Client: The target is a DUF2141 domain-containing protein, possibly just one domain of it.

Target sequence: MGLGAGLALPARAASLQLNFPDLKPVGQIAWAIHSDAAAWARRGPPLRSGVARVGSPVVVDLPAGQYGVMAYHDRNSDLKLNTLPIGLPTEPYGFSNNSRGRFGPPSWEAARFTLPAEGLQQSIRLR

Starting antibody Fv: VH: QVQLVQSGAEVKKPGSSVKVSCKASGGENDIHLAIWVRQAPGQGLEWMGRIITESGITNYAQKFQGRVTITADKSTTTAYMELSSLRSEDTAVYYCARNVVTPFFSGLLDWGQGTLVTVSS VL: DIQMTQSPSTLSASVGDRVTITCRASQSISSDLAWYQQKPGKAPKLLIYKANGLLSGVPSRFSGSGSGTEFTLTISSLQPDDFATYYCQQYYSTRRTFGQGTKLEIK

Here is the predicted structure of the unmutated complex.
Amino acid sequence: MGLGAGLALPARAASLQLNFPDLKPVGQIAWAIHSDAAAWARRGPPLRSGVARVGSPVVVDLPAGQYGVMAYHDRNSDLKLNTLPIGLPTEPYGFSNNSRGRFGPPSWEAARFTLPAEGLQQSIRLR
Amino acid sequence: QVQLVQSGAEVKKPGSSVKVSCKASGGENDIHLAIWVRQAPGQGLEWMGRIITESGITNYAQKFQGRVTITADKSTTTAYMELSSLRSEDTAVYYCARNVVTPFFSGLLDWGQGTLVTVSS
Amino acid sequence: DIQMTQSPSTLSASVGDRVTITCRASQSISSDLAWYQQKPGKAPKLLIYKANGLLSGVPSRFSGSGSGTEFTLTISSLQPDDFATYYCQQYYSTRRTFGQGTKLEIK
Repeated sequence: MGLGAGLALPARAASLQLNFPDLKPVGQIAWAIHSDAAAWARRGPPLRSGVARVGSPVVVDLPAGQYGVMAYHDRNSDLKLNTLPIGLPTEPYGFSNNSRGRFGPPSWEAARFTLPAEGLQQSIRLR
Repeated sequence: QVQLVQSGAEVKKPGSSVKVSCKASGGENDIHLAIWVRQAPGQGLEWMGRIITESGITNYAQKFQGRVTITADKSTTTAYMELSSLRSEDTAVYYCARNVVTPFFSGLLDWGQGTLVTVSS
Repeated sequence: DIQMTQSPSTLSASVGDRVTITCRASQSISSDLAWYQQKPGKAPKLLIYKANGLLSGVPSRFSGSGSGTEFTLTISSLQPDDFATYYCQQYYSTRRTFGQGTKLEIK
């Protein structure tokens, strides 16, 4: 069985650490990681998701590659990004590269980052 | 890709309790948010409650408040649902599910196989 | 709790038909509504999220619409695999609720 003879080599897992600084120690952080530009654009299900305590880093093992992150500070622990009646979020939220969209999430190109084989830390401010 | 495996079927007498387990395995092992839903024979789906596994915070449907207890063991990636003071009307298939949430998405993407609980005298 | 009322309770249809199932909420739930499909003896499967978002792998003949209190699930050309029971579910409130279900039967 030769390498590259119709078989894909397994991607080596790399460590991604997400930090969400400067938040009140209430509620929790709901986070999600996408690897697919189409899923990002259509607001579909993520590759990975979870809940973390405020102040705790999120550590996820992933193949080296391209990713985008979205998260919000779920201050009342209802697992819902709360909004005003007009749809404007009332809880802090944010995206990888600290990117922001005008009427929704930022573009994939603005939010995506490379996770290299040696790993990466990214700090995401939720506002 | 997450597999949720539930404990086996049970036959219970009225007035007793049942505890159903739901273990996550495969790909991403963490449940983070476990949901319990039941379905009586020939009937619709009934949301029972949820647990946020990191914090232990639970929320129950009003109908089950006082009889249901949902717990989680992070070390074994297992969620539990215990229903007390069983009656014949509690005969149902009990499902666990993993709720996946983002700012723009929420859905029960992974479901256990279901656990039949029969309550009979 | 927010009540979810589906109609019809049972729908008989033929392969190729266009069918529409409705779901009404007792209060506004914005667009926080999902649709699930369930076949006998199986766990439910998510089809649609956020009222109109089609889950990857779900055939494009399925579509959802609505906001506020009124929602619809439409199957544009019914296939044999689509005969099942369909449930709406609101996730606007922490205490989720399902509609009572719509059984779609072959005519």

Where is the site?

Consultant: It spans strand residues such as V51, M70 and F95, and loops including R43–P46 and S77–L81. H: and L: mark the binder's heavy and light chains, each numbered sequentially; unprefixed residues are the target's. Every structure and outcome here is computed, not measured. Each mutant is compared with the reference, the best design so far.

Client: H:I31 in CDR-H1 has no steady target contact. H:I31L: keep or toss, binding-wise?

Consultant: Keep; predicted binding improves, making this the reference. The leucine has no steady contact either, but H:R50 now packs against L79, so the effect may be indirect.

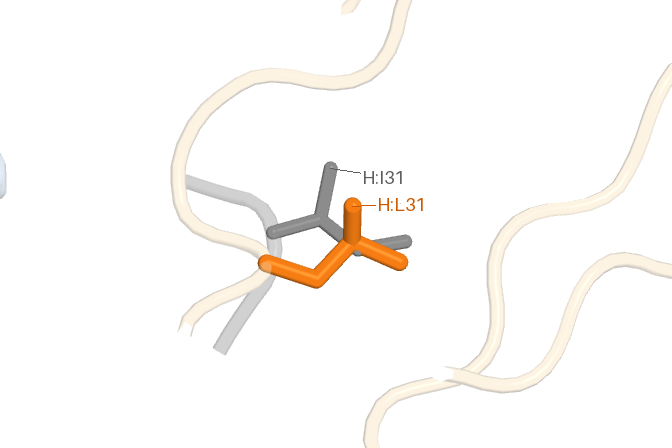
H:I31L, with no target residue near enough to draw; close-ups show old side chains gray, new ones orange and target residues blue. These views use one predicted model apiece and draw its polar contacts as dashes; the text follows the consensus of the predictions, so the two can differ.

Client: Next are H:E54L, H:V101I, H:F104G and L:Y49V. H:E54 salt-bridges R53, H:V101 grazes L79, H:F104 contacts R43, M70, F95 and P105, and L:Y49 lies against R43 and G44. True or false: predicted binding falls below the reference.

Consultant: True, far below. No reliable complex emerges. Losing aromatic packing may matter, but the changes can't be separated.

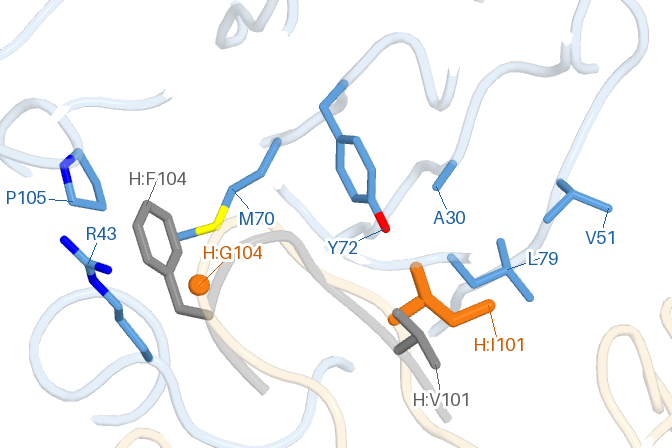
H:V101I and H:F104G with R43, M70, Y72, L79 and P105.

Client: Tell me whether H:H32Y, H:F105Y, L:Y49F and L:Y92G together gain or lose predicted affinity. The old residues hydrogen-bond to V51's backbone, cover G44 and P45, hydrogen-bond to R42's backbone, and hold K80, respectively.

Consultant: They lose affinity in the model. H:Y32 bonds to S49, but the hydrogen bonds to V51, R42 and K80 disappear, possibly outweighing it.

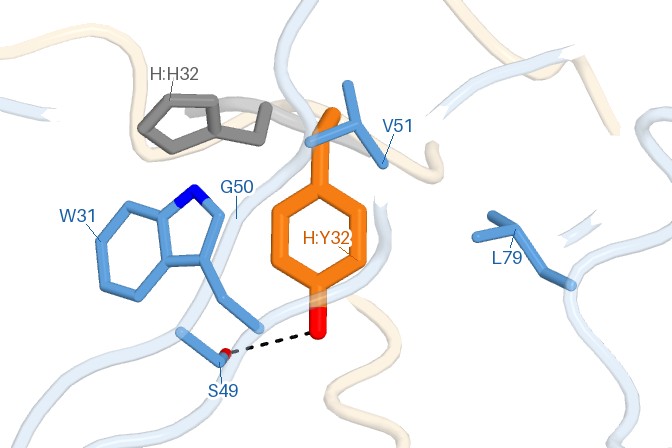
H:H32Y with S49, G50, V51 and L79.

Client: H:E28 salt-bridges R48, H:S55 brushes Q28, and H:F105 and L:L55 rest on P45. Do H:E28G, H:S55D, H:F105L and L:L55Q bring stronger predicted binding?

Consultant: No, it weakens sharply, with no dependable pose. Disturbing the packing around P45 is one possible cause.

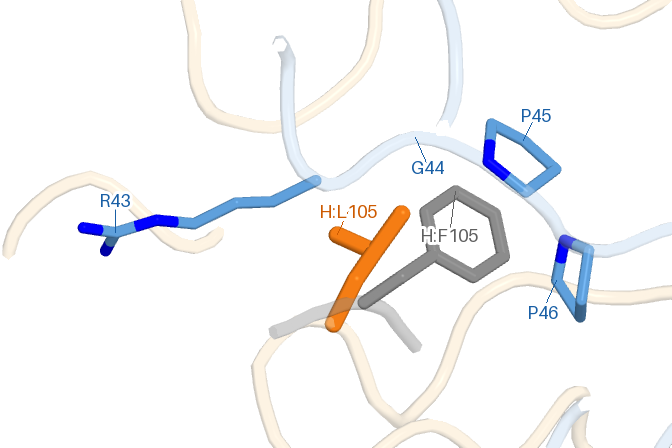
H:F105L with R43 through P46.

Client: Say we engineer in H:L33H, H:E54P, L:L55K and L:Y92L. The originals touch V51 and L79, R53, P45, and K80, respectively. Gain, loss or no real change?

Consultant: A large predicted loss. H:P54 lets go of R53, L:K55 leaves P45, and L:D32 loses its K80 salt bridge. New packing on D78 and P45 from other residues apparently can't compensate.

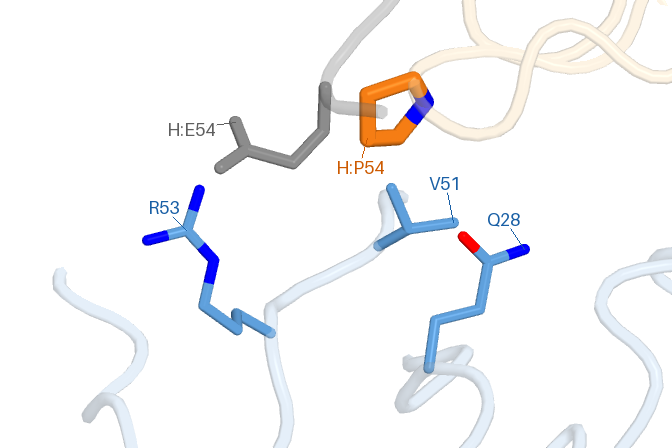
H:E54P with Q28, V51 and R53.

Client: H:F105, in CDR-H3, covers G44 and P45. H:F105N alone: keep or toss?

Consultant: Toss; predicted binding is far worse, and no convincing pose remains. A small polar amide probably can't replace a flat ring against glycine and proline.

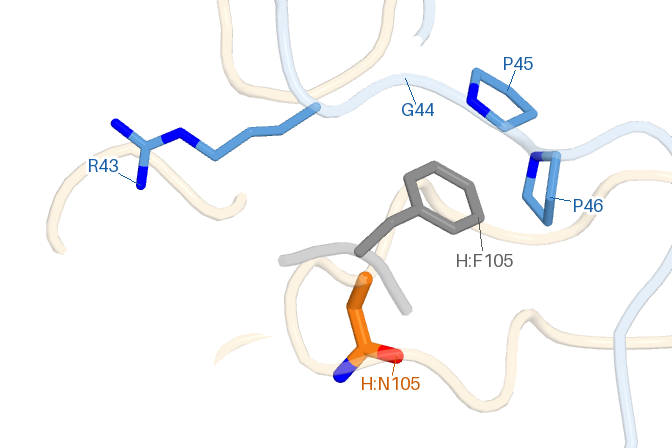
H:F105N with R43 through P46.

Client: True or false: with H:F105Y alone, at that same G44–P45 contact, the binder is expected to bind less well.

Consultant: True, much less well. Tyrosine still covers both residues, so contacts don't explain it. Perhaps its hydroxyl is poorly accommodated.

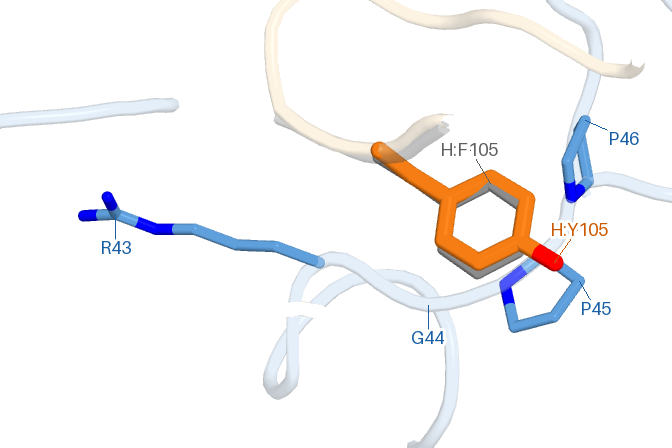
H:F105Y with R43 through P46.

Client: H:E28 and L:D32 form salt bridges with R48 and K80. Tell me whether H:E28G with L:D32S gains or loses affinity.

Consultant: Neither; predicted affinity is about the same, and the reference stays. Both bridges go, though H:G28 makes a backbone hydrogen bond to R48. They may contribute little, as is common when water competes for charges.

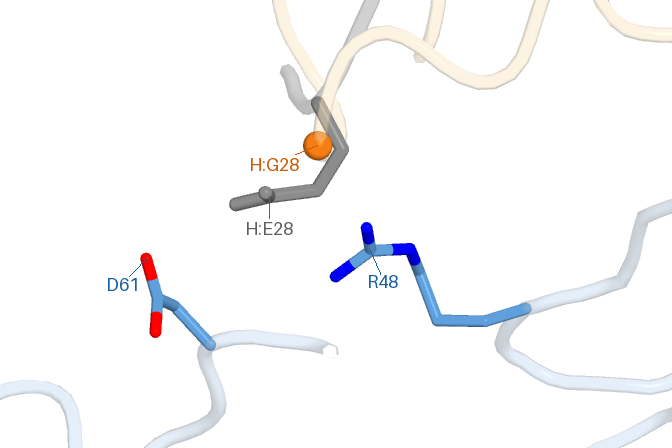
H:E28G with R48 and D61.

Client: H:F105 sits on G44 and P45, while L:Y92 packs and backbone-bonds with K80. Does H:F105Q with L:Y92E strengthen binding?

Consultant: No, predicted binding drops steeply, without a credible pose. That fits the earlier polar replacements of H:F105, leaving L:Y92E's effect unknown.

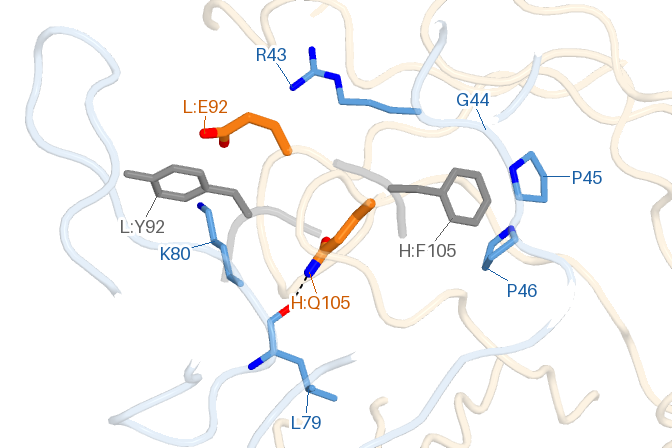
H:F105Q and L:Y92E with G44, P45, L79 and K80.

Client: Say we introduce H:D30Q and H:T102L. H:D30 salt-bridges R48; H:T102 nestles against A32 and P46. Gain, loss or no real change?

Consultant: A large computed loss, with no trustworthy complex. Leucine may crowd threonine's spot, though neither change is isolated.

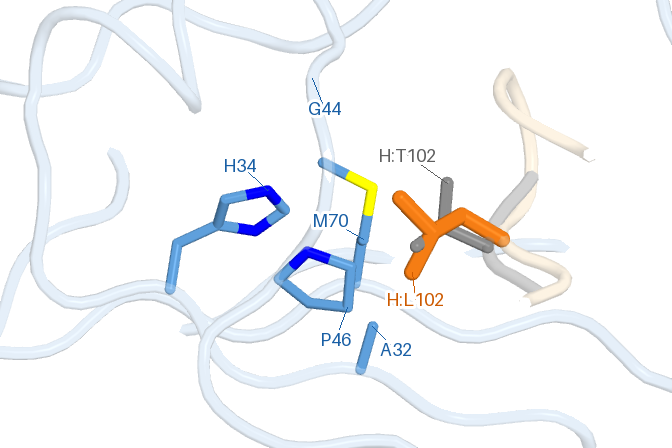
H:T102L with A32, H34, P46 and M70.

Client: H:L33 contacts V51 and L79, H:V100 meets P46, H:F105 covers G44 and P45, and L:L54 skims R42. H:L33S, H:V100T, H:F105I and L:L54T: keep or toss?

Consultant: Toss; modelled binding is far worse. H:S33 and H:T100 only graze L79, and H:I105 shifts to R43. Thinner hydrophobic packing is a plausible reason.

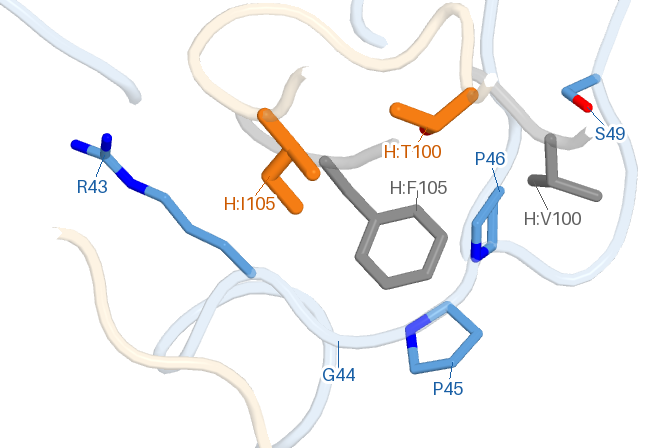
H:F105I and H:V100T with R43 through P46 and S49.

Client: True or false: H:F105I with L:D32I, replacing the ring on G44 and P45 and the acid paired with K80, lowers predicted binding.

Consultant: True, greatly; the pose becomes uncertain. Since L:D32's bridge looked dispensable earlier, suspicion falls on H:F105I, without proof.

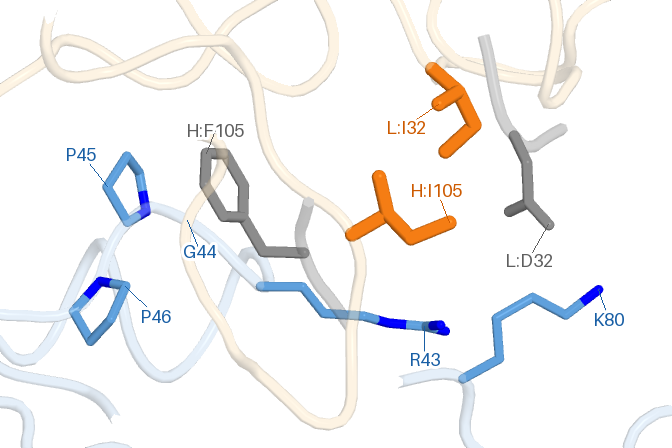
H:F105I and L:D32I with G44, P45 and K80.

Client: Tell me whether H:F104M with H:F105L gains or loses affinity. The first ring contacts R43, M70, F95 and P105, the second G44 and P45.

Consultant: It loses much predicted affinity and has no reliable pose. Both replacements are hydrophobic, suggesting ring shape matters too.

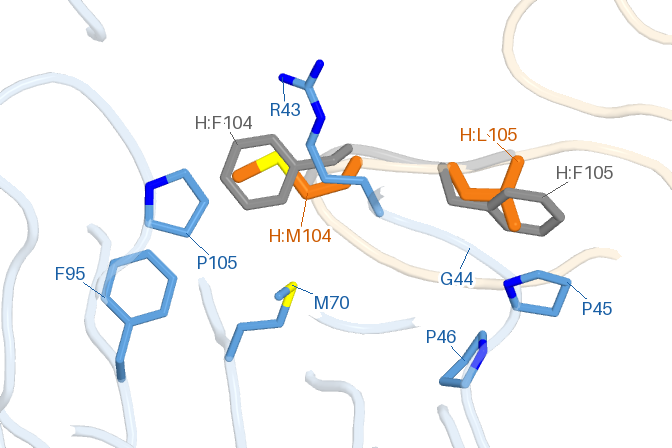
H:F104M and H:F105L with G44, P45, M70, F95 and P105.

Client: H:D30 salt-bridges R48, and H:E54 in CDR-H2 salt-bridges and backbone-bonds with R53. Does H:D30R with H:E54V bring stronger binding?

Consultant: Yes, stronger binding is predicted, and this becomes the reference. H:R30 has no steady contact. H:V54 keeps the backbone bond and packs on V51 and R53. That packing may outweigh the lost bridges, but neither change earns sole credit.

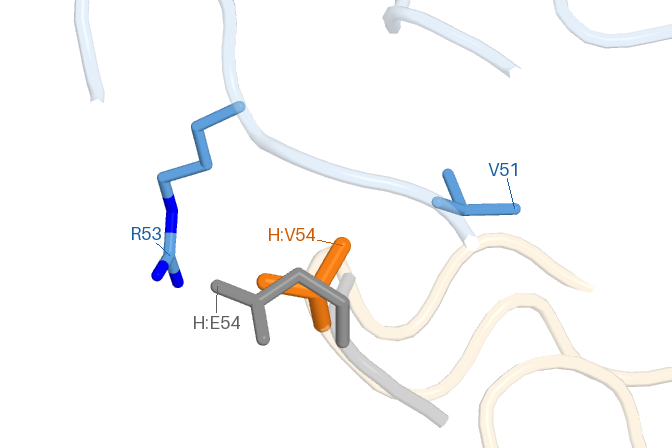
H:E54V with V51 and R53.

Client: Say we add H:H32P, H:P103I, L:N52S and L:R96Y. H:H32 touches G50 and bonds to V51, H:P103 meets M70 and Y72, L:N52 has no steady contact, and L:R96 brushes D78 and L79. Gain, loss or no real change?

Consultant: A predicted gain, so all carry forward into the reference. H:I103 additionally reaches A71 and F95, perhaps filling that hydrophobic patch better, though it isn't isolated. H:P32 keeps G50 but loses the hydrogen bond, and neither light-chain replacement makes steady contact. Elsewhere, H:V101 settles on L79 and L:T94 on D78.

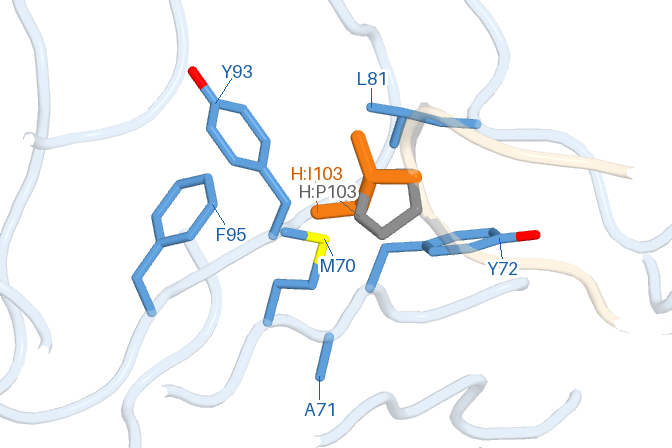
H:P103I with M70, A71, Y72 and F95.

Client: H:I52 contacts V51 and L79, H:S55 brushes Q28, H:V100 meets P46, and H:F104 touches R43, M70, F95 and P105. H:I52F, H:S55R, H:V100I and H:F104N: keep or toss?

Consultant: Toss; predicted binding worsens greatly, with no dependable complex. Crowding or the loss of H:F104's ring could be responsible.

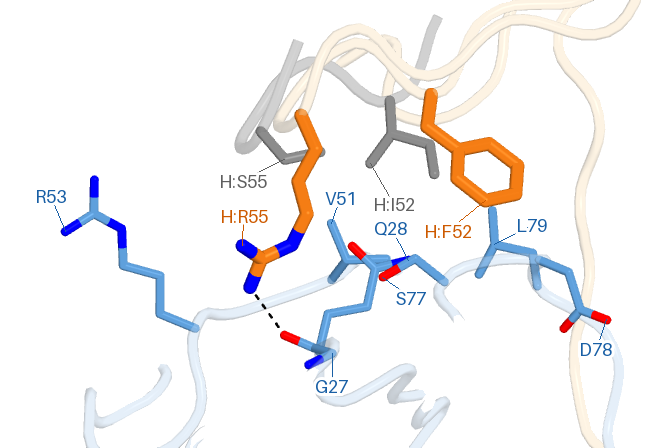
H:I52F and H:S55R with Q28, V51, R53 and L79.

Client: Which design is best overall?

Consultant: The one carrying H:D30R, H:I31L, H:H32P, H:E54V, H:P103I, L:N52S and L:R96Y. It is predicted to bind far better than the start, with a confidently modelled interface.

Final sequence: VH: QVQLVQSGAEVKKPGSSVKVSCKASGGENRLPLAIWVRQAPGQGLEWMGRIITVSGITNYAQKFQGRVTITADKSTTTAYMELSSLRSEDTAVYYCARNVVTIFFSGLLDWGQGTLVTVSS VL: DIQMTQSPSTLSASVGDRVTITCRASQSISSDLAWYQQKPGKAPKLLIYKASGLLSGVPSRFSGSGSGTEFTLTISSLQPDDFATYYCQQYYSTRYTFGQGTKLEIK

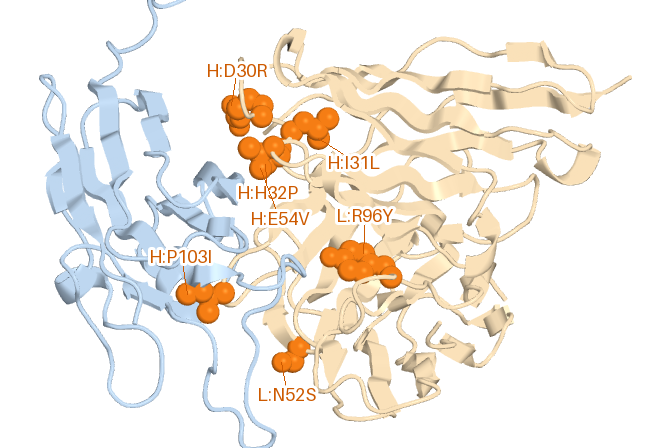
The final complex, target pale blue and binder pale orange, with side chains that differ from the start as orange spheres.

Client: So what does this target want?

Consultant: The predictions favor hydrophobic packing centered on CDR-H3. The firmest preference is phenylalanine at H:105, against G44 and P45; even tyrosine fares badly. They also favor H:F104 and H:I103 against M70 and F95, and compact H:T102 by A32 and P46, though that evidence comes from combined changes.

Around this core, the best model has aliphatic H:L33, H:I52 and H:V101 on L79, H:V54 on V51, H:V100 on P46 and L:L55 on P45. L:Y49 hydrogen-bonds to R42's backbone, while the backbones of H:V54 and L:Y92 bond to R53 and K80.

Salt bridges to R48, R53 and K80 appear negotiable; the best model even tolerates H:R30 beside R48. The predictions argue against trading the CDR-H3 phenylalanines for polar or aliphatic residues, or thinning the packing on P45 and L79.